# Mutating a helical minibinder against a Cohaesibacter AbiEii toxin

A phenylalanine sits in a loop of the target, next to a strand bearing an isoleucine and a cysteine, and the starting binder lays two helices across this patch. The target is the nucleotidyl transferase AbiEii toxin of a type IV toxin–antitoxin system from Cohaesibacter, and the binder is an 88-residue helical miniprotein.

Target sequence: MMIAAKLLEIHGLKYASDGKAIIADTTQDFGAGQIRCDFVYRDGSQQTSPVYDAVRDFIASGVMEIDPPTPSEIIEEELFPLTPRQLRLVLSRNDYLVLVEPALEAIEDQQAREEALIEWGYATQYDPGNPLIEQLRLALGISEGEMGAMWRTAQAL

Starting binder: SFEARLERMRSRVSRAKNIEDLKRVVMKQMRKLIKLVQANPNASEEMNQEVDRIMADLFDAMEKNDKEGLIQVVKDIMELQEAVRAVQ

Folding the sequences together gives this model.
Amino acid sequence: MMIAAKLLEIHGLKYASDGKAIIADTTQDFGAGQIRCDFVYRDGSQQTSPVYDAVRDFIASGVMEIDPPTPSEIIEEELFPLTPRQLRLVLSRNDYLVLVEPALEAIEDQQAREEALIEWGYATQYDPGNPLIEQLRLALGISEGEMGAMWRTAQAL
Amino acid sequence: SFEARLERMRSRVSRAKNIEDLKRVVMKQMRKLIKLVQANPNASEEMNQEVDRIMADLFDAMEKNDKEGLIQVVKDIMELQEAVRAVQ
Repeated sequence: MMIAAKLLEIHGLKYASDGKAIIADTTQDFGAGQIRCDFVYRDGSQQTSPVYDAVRDFIASGVMEIDPPTPSEIIEEELFPLTPRQLRLVLSRNDYLVLVEPALEAIEDQQAREEALIEWGYATQYDPGNPLIEQLRLALGISEGEMGAMWRTAQAL
Repeated sequence: SFEARLERMRSRVSRAKNIEDLKRVVMKQMRKLIKLVQANPNASEEMNQEVDRIMADLFDAMEKNDKEGLIQVVKDIMELQEAVRAVQ
């Protein structure tokens, strides 16, 4: 049995950055309450659920334009080091900052844990390739796309 | 171990200074879990039922300003996210 959710409203449609999936900004009723959340629609998946079927039918009706994907800048050579202030600010604005120290303290190897905490607390800059950043990204469940977007945002702070 | 890491995470989050910030963080994690489960064709019926149970716990804790309940919800979300990713 799929999640017993019902689609209440679609607030917007946009293509995902891959140009194929459609991201629906939905309000769904889960019985316990209503949550506004993204639903990722992929044509031809044939997975049956009330929300999937409703999103499919809504898209097919053509009543709402599908916006282009959020502009994706593939400018990896333009990623610059961040200061601790910039990194902490962008993590805070995206609600990740409170989780960083717990994630670092969860490292099992004592030496690796101490080195990660030292790097987090005392580094004067963070290169895009700094191993701590990839470690945090994976530990916090942050996609490469989201991390890249946050990084570019932080560079302007 | 995984269980020890989860308990340390729960303990650290419990020291959040502002319950409204904790509510916002937990709701964001809940939205990520919903998106992950709804996009995964291999998510089991039990996983989908667990989302519903976590959701009920979330709204109950939100209504009561139950900080301990919100911390438990974060742990439950993280455990289910790990399980869902393992079947992709």

All structures and effects described here come from computational prediction, so real binding may differ. Each step mutates the parent sequence, meaning the best binder so far, and is judged against it.

## Step 1: R31K

R31K, in helix 2, is predicted to boost binding. The arginine hydrogen-bonds to the backbone of target R36 and touches C37, whereas the lysine lies along target I35, R36 and C37. The binder also shifts, and its E45 loses a hydrogen bond to the backbone of target M1. The slimmer side chain may fit the strand better, though the shift makes the cause uncertain. K31 joins the parent sequence.

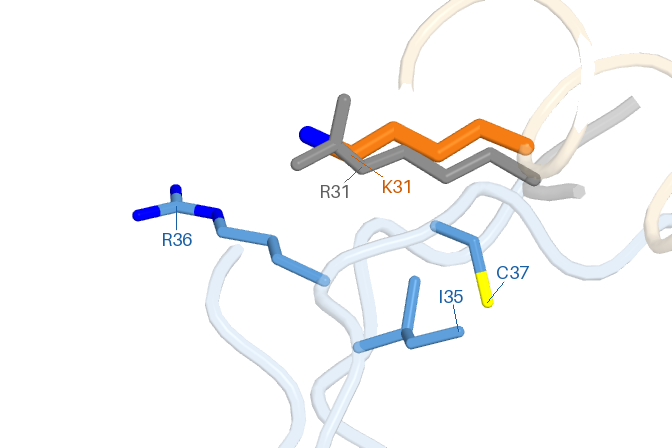
R31K beside target I35, R36 and C37, with the old side chain in gray, the new one in orange and target residues in blue. In every panel, a dashed line is a polar contact in that particular model; a bond that most other predictions lack is treated as absent in the text.

## Step 2: I34Y/Q49M

Together, I34Y/Q49M are predicted to diminish binding sharply, and both are dropped. In helix 2, I34 nestles against target F30 and I35. Tyrosine keeps F30 but leaves I35, reaching target I3 and C37 and hydrogen-bonding to Q28. As the pose moves, binder Q38 loses its own bond to that glutamine. Position 49 has no steady contact either way, so the bulky ring is the likelier cause.

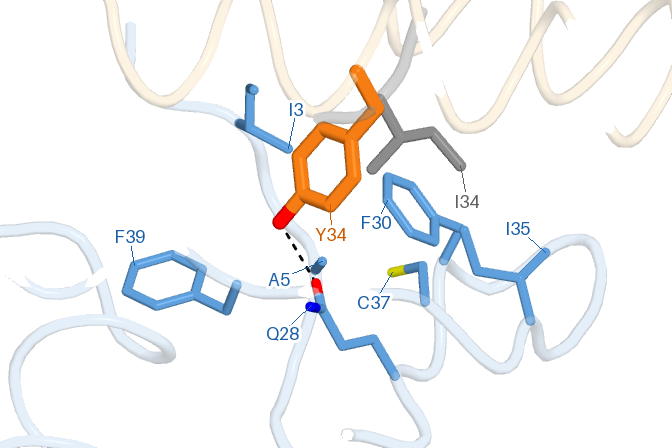
I34Y among target I3, Q28, F30, I35 and C37.

## Step 3: V13W/D52V

The prediction for V13W/D52V is diminished binding. Position 13, in helix 1, does not engage the target with either residue. In helix 3, D52 grazes target M2 and I3, while valine grazes M2 and F30, and a shift brings binder V51 against target F30. These contacts do not explain the loss. The parent sequence stands.

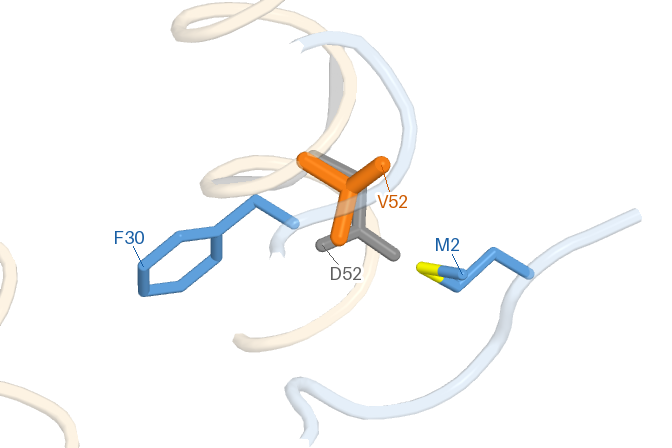
D52V near target M2 and F30, with the old binder laid onto the new pose.

## Step 4: R12I/M55V

R12I/M55V is predicted to boost binding. R12, in helix 1, has no lasting partner, but isoleucine settles among target L99, P102, A103, A139 and L140, a nonpolar surface formed by helices. The binder repositions, and its R8, M9 and R15 meet target A139, L140 and P102, respectively.

In helix 3, V55 touches target F30 and I35 just as methionine does. Replacing a charge with a hydrophobic side chain probably draws helix 1 into the interface, although neither mutation is tested alone. Both are carried forward.

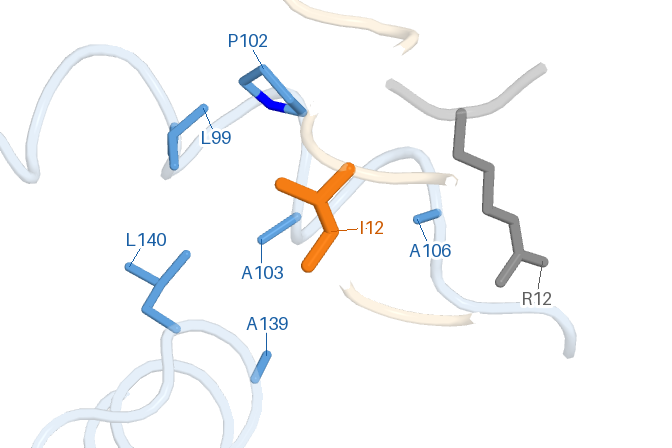
R12I with target L99, P102, A103, A139 and L140, the old binder being superimposed on the new pose.

## Step 5: I12L/R15M

With I12L/R15M, predicted binding diminishes, so neither is kept. Leucine retains target P102 and A103 but gives up L99, A139 and L140. R15 spans target P102, E105 and A106, while methionine reaches only P102. Binder V25 also parts from target L99. Both mutations thin the contacts of helix 1, and either could be responsible.

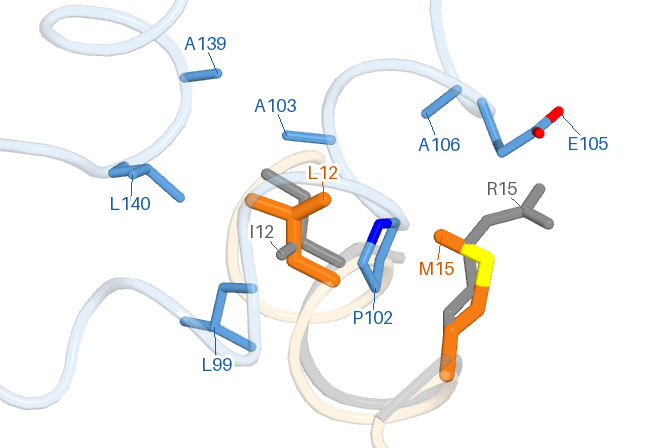
I12L/R15M facing target L99, P102, A103, E105, A106, A139 and L140.

## Step 6: I12L/R15L

I12L/R15L is also predicted to diminish binding and is set aside. L12 now merely brushes target L99, and L15 holds only P102, although binder R24 gains a contact with target D95. Leucine matches isoleucine in size but branches farther from the backbone, so shape may matter here. Both leucine variants also remove the arginine beside acidic target E105, which is another plausible cause.

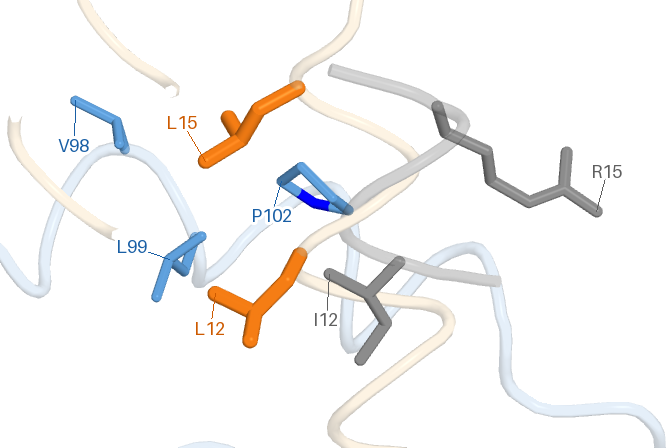
I12L/R15L near target V98, L99 and P102, with the old binder overlaid on the new pose.

## Step 7: D52F/V55I

Introducing D52F/V55I into helix 3 is expected to diminish binding. Phenylalanine turns the aspartate's glancing contacts with target A4, A5 and F30 into closer ones, and I55 keeps the valine's partners, target F30 and I35. The contacts offer no clear reason, though two larger side chains may crowd the same loop. The pair is discarded.

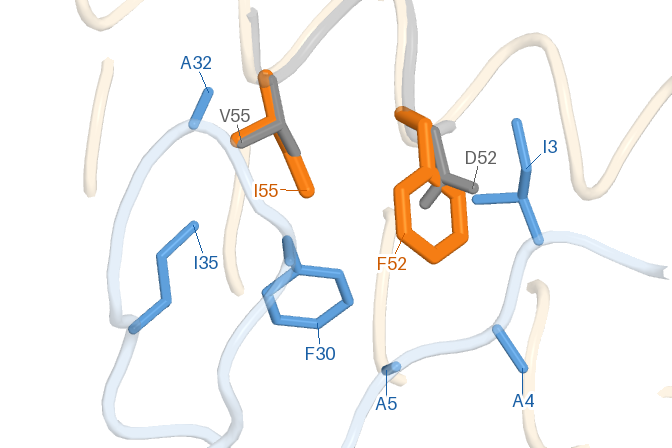
D52F/V55I beside target A4, A5, F30 and I35.

## Step 8: K31R/F59Y

K31R/F59Y leaves predicted binding about the same, and the parent sequence stays. By now K31 makes its own hydrogen bond to the backbone of target R36; arginine preserves that bond but loses I35. In helix 3, Y59 covers target A32, G33 and I35 as phenylalanine does, adding a hydrogen bond to the Q34 backbone. The mutations may offset each other, or both may matter little in this pose.

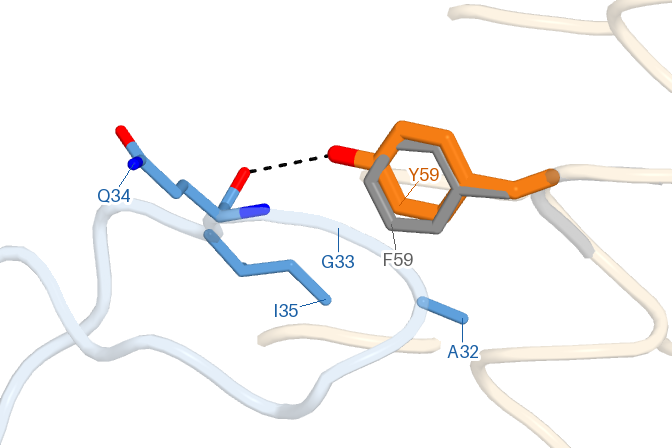
F59Y against target A32, G33, Q34 and I35.

## Step 9: K35E/K67R

Little change in binding is predicted for K35E/K67R, which is not adopted. In helix 2, K35 forms a salt bridge with target D38 and touches V40. Glutamate keeps V40 but puts like charges together, and binder A39 loses its contact with that valine. Position 67, in helix 4, has no target partner. The tolerated charge reversal suggests that this salt bridge contributes little, as is common when water can screen the charges.

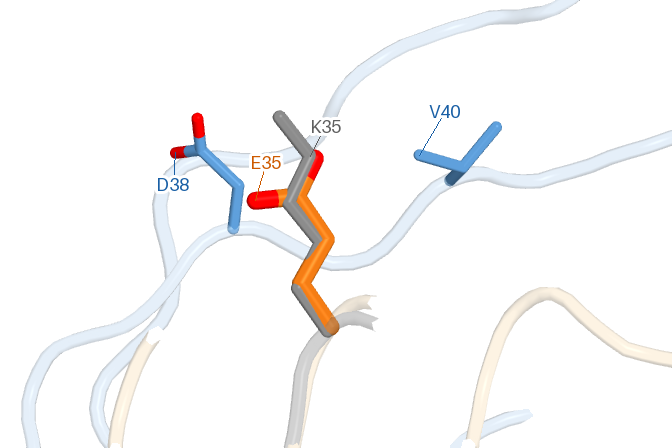
K35E next to target D38 and V40.

## Step 10: I12V/Q38E

I12V/Q38E is predicted to diminish binding greatly. The shorter V12 keeps target L99, P102 and A103 but misses A139 and L140. In helix 2, E38 retains the glutamine's hydrogen bond to target Q28 and its contact with F39, adds I3, and loses a backbone hydrogen bond with Q47.

Binder V37, E45 and N48 gain contacts near the target's N-terminus, while binder A39 leaves target V40. An underfilled hydrophobic patch, the new charge or both could account for the drop. Neither mutation is retained.

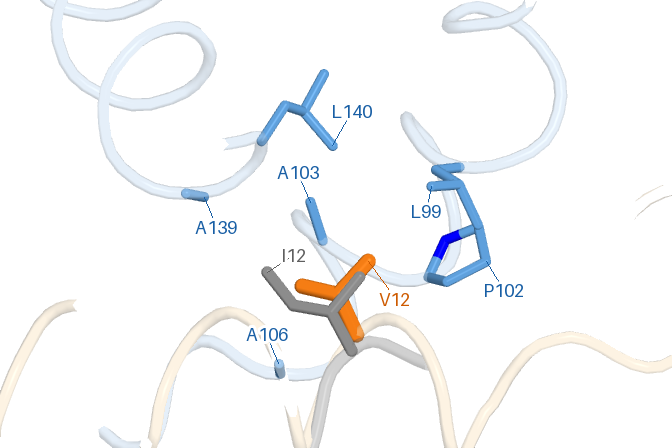
I12V among target L99, P102, A103, A139 and L140.

## Step 11: G69K

G69K has essentially no effect on predicted binding. Neither glycine nor lysine makes steady contact from this helix 4 position, which fits the result. The parent sequence keeps G69.

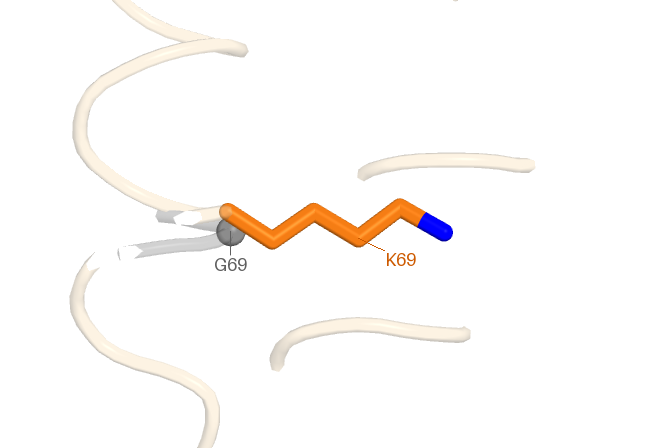
G69K, with no target residue close enough to draw.

## Step 12: R8L/A16V

The pair R8L/A16V is predicted to boost binding and enters the parent sequence. In helix 1, leucine rests on target A139 as arginine does, but is a more natural partner for a methyl group. In the following loop, A16 skims target L99 and P102, and valine skims V98 as well. Binder K28 also gains a salt bridge with target E146. A better nonpolar match is plausible, but the credit cannot be divided.

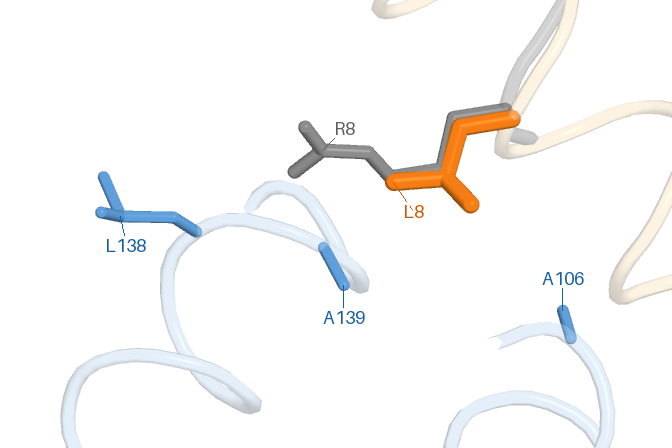
R8L near target A106, L138 and A139.

## Step 13: K28Y/A56M

Predicted binding holds level with K28Y/A56M. In helix 2, K28 touches target N94 and Y96, hydrogen-bonds to the N94 backbone and pairs with E146. Tyrosine instead lies against target D95 and Y96 and hydrogen-bonds to E146. In helix 3, M56 firms up a faint contact with target A32. This looks like an even trade, and the parent sequence is unchanged.

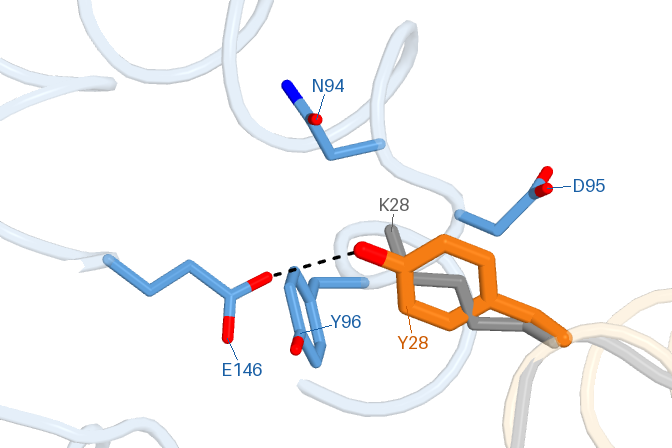
K28Y with target N94, D95, Y96 and E146.

## Step 14: P41S/R53Y

P41S/R53Y is expected to leave binding much as it is, and is not taken up. The binder's loop residue P41 lightly touches target Q47, and serine adds equally faint contacts with S45 and Q46. In helix 3, arginine and tyrosine at position 53 both lean on target M2. These sites appear permissive.

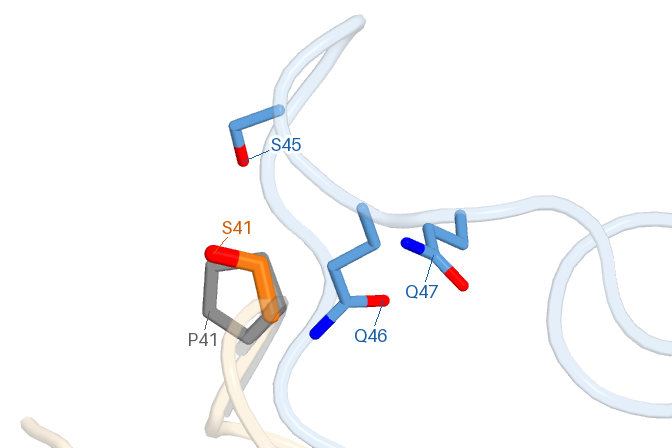
P41S beside target S45, Q46 and Q47.

## Step 15: R15H/F59W

R15H/F59W makes no appreciable difference to predicted binding, so the parent sequence remains. Histidine keeps target P102 but loses E105 and A106, and tryptophan keeps G33 but loses A32 and I35. Binder A39 also leaves target V40. The contacts do not explain this tolerance, but it hints that I12L, more than the loss of R15, underlies the declines in steps 5 and 6.

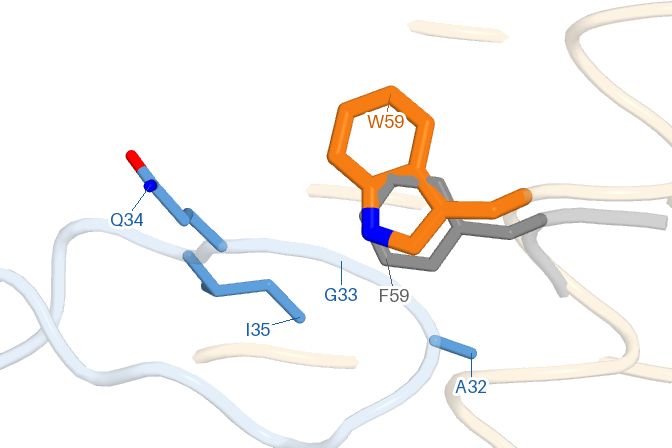
F59W near target A32, G33, Q34 and I35.

## Step 16: V25I/I34T

In helix 2, V25I/I34T is predicted to diminish binding and is rejected. I25 adds target V98 to the valine's contact with L99. T34 keeps target F30 and C37 but loses I35. Elsewhere, binder K28 loses its salt bridge with target E146, and binder A43 gains a backbone hydrogen bond with target Q47. Both threonine and tyrosine at position 34 introduce a hydroxyl and give up target I35, suggesting a preference for a compact nonpolar residue, though neither is tested alone.

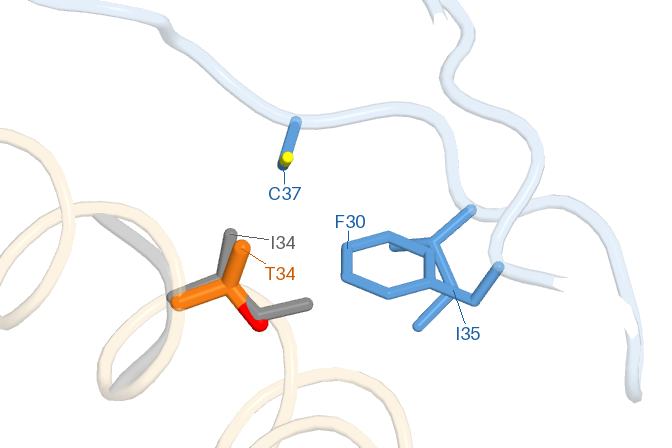
I34T against target F30, I35 and C37.

## Step 17: D52E/K67R

Binding is predicted to stay about level with D52E/K67R. The longer acid at position 52 trades target M2 for A4, and position 67 again makes no steady contact. Neither conservative mutation is carried forward.

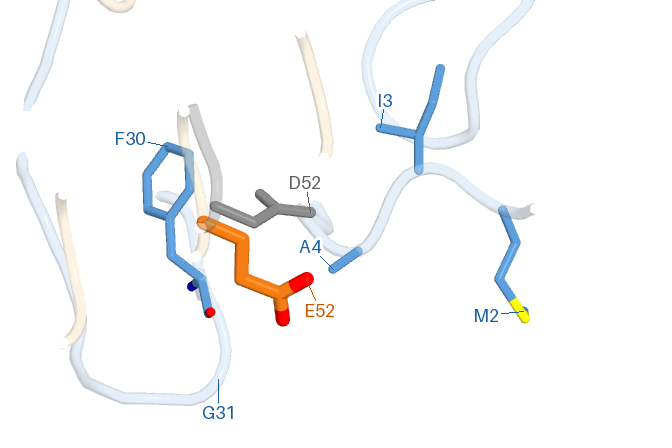
D52E near target M2, I3, A4 and F30.

## The resulting design

The best design is the parent sequence from step 12. It carries R8L/R12I/A16V/R31K/M55V and is predicted to bind far better than the start, with a confidently modelled interface.

Final binder: SFEARLELMRSIVSRVKNIEDLKRVVMKQMKKLIKLVQANPNASEEMNQEVDRIVADLFDAMEKNDKEGLIQVVKDIMELQEAVRAVQ

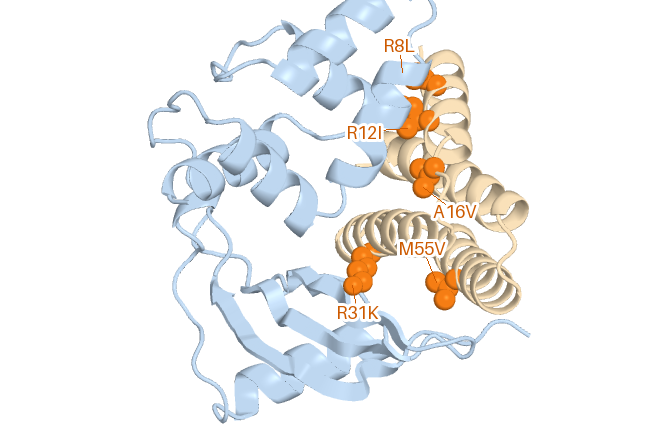
The whole final complex, with the target in pale blue, the binder in pale orange and side chains that differ from the start as orange spheres.

## What this target wants from a binder

The predictions favor covering two hydrophobic patches. Around target F30 and I35, binder I34, V55 and F59 supply nonpolar side chains, helped by M27. On the helical patch around target L99, P102, A139 and L140, the favored centerpiece is binder I12, flanked by nonpolar L8, M9, V16 and V25.

Polar residues line these patches. Binder K31 follows the target strand and bonds to its backbone, neutral Q38 bonds to target Q28, and binder K28 and K32 pair with target E146. Binder positions 15, 28, 35, 41, 53 and 59 each accept a substitute in at least one pairing, and the helix 4 mutations make little difference.

The predictions disfavor variants with arginine, leucine or valine at binder position 12, tyrosine or threonine at 34, glutamate at 38, or a hydrophobic residue at 52, although all these comparisons involve paired mutations. Extra contacts near the target's N-terminus bring no predicted gain, so the favored design relies on well-fitted nonpolar side chains over the two patches.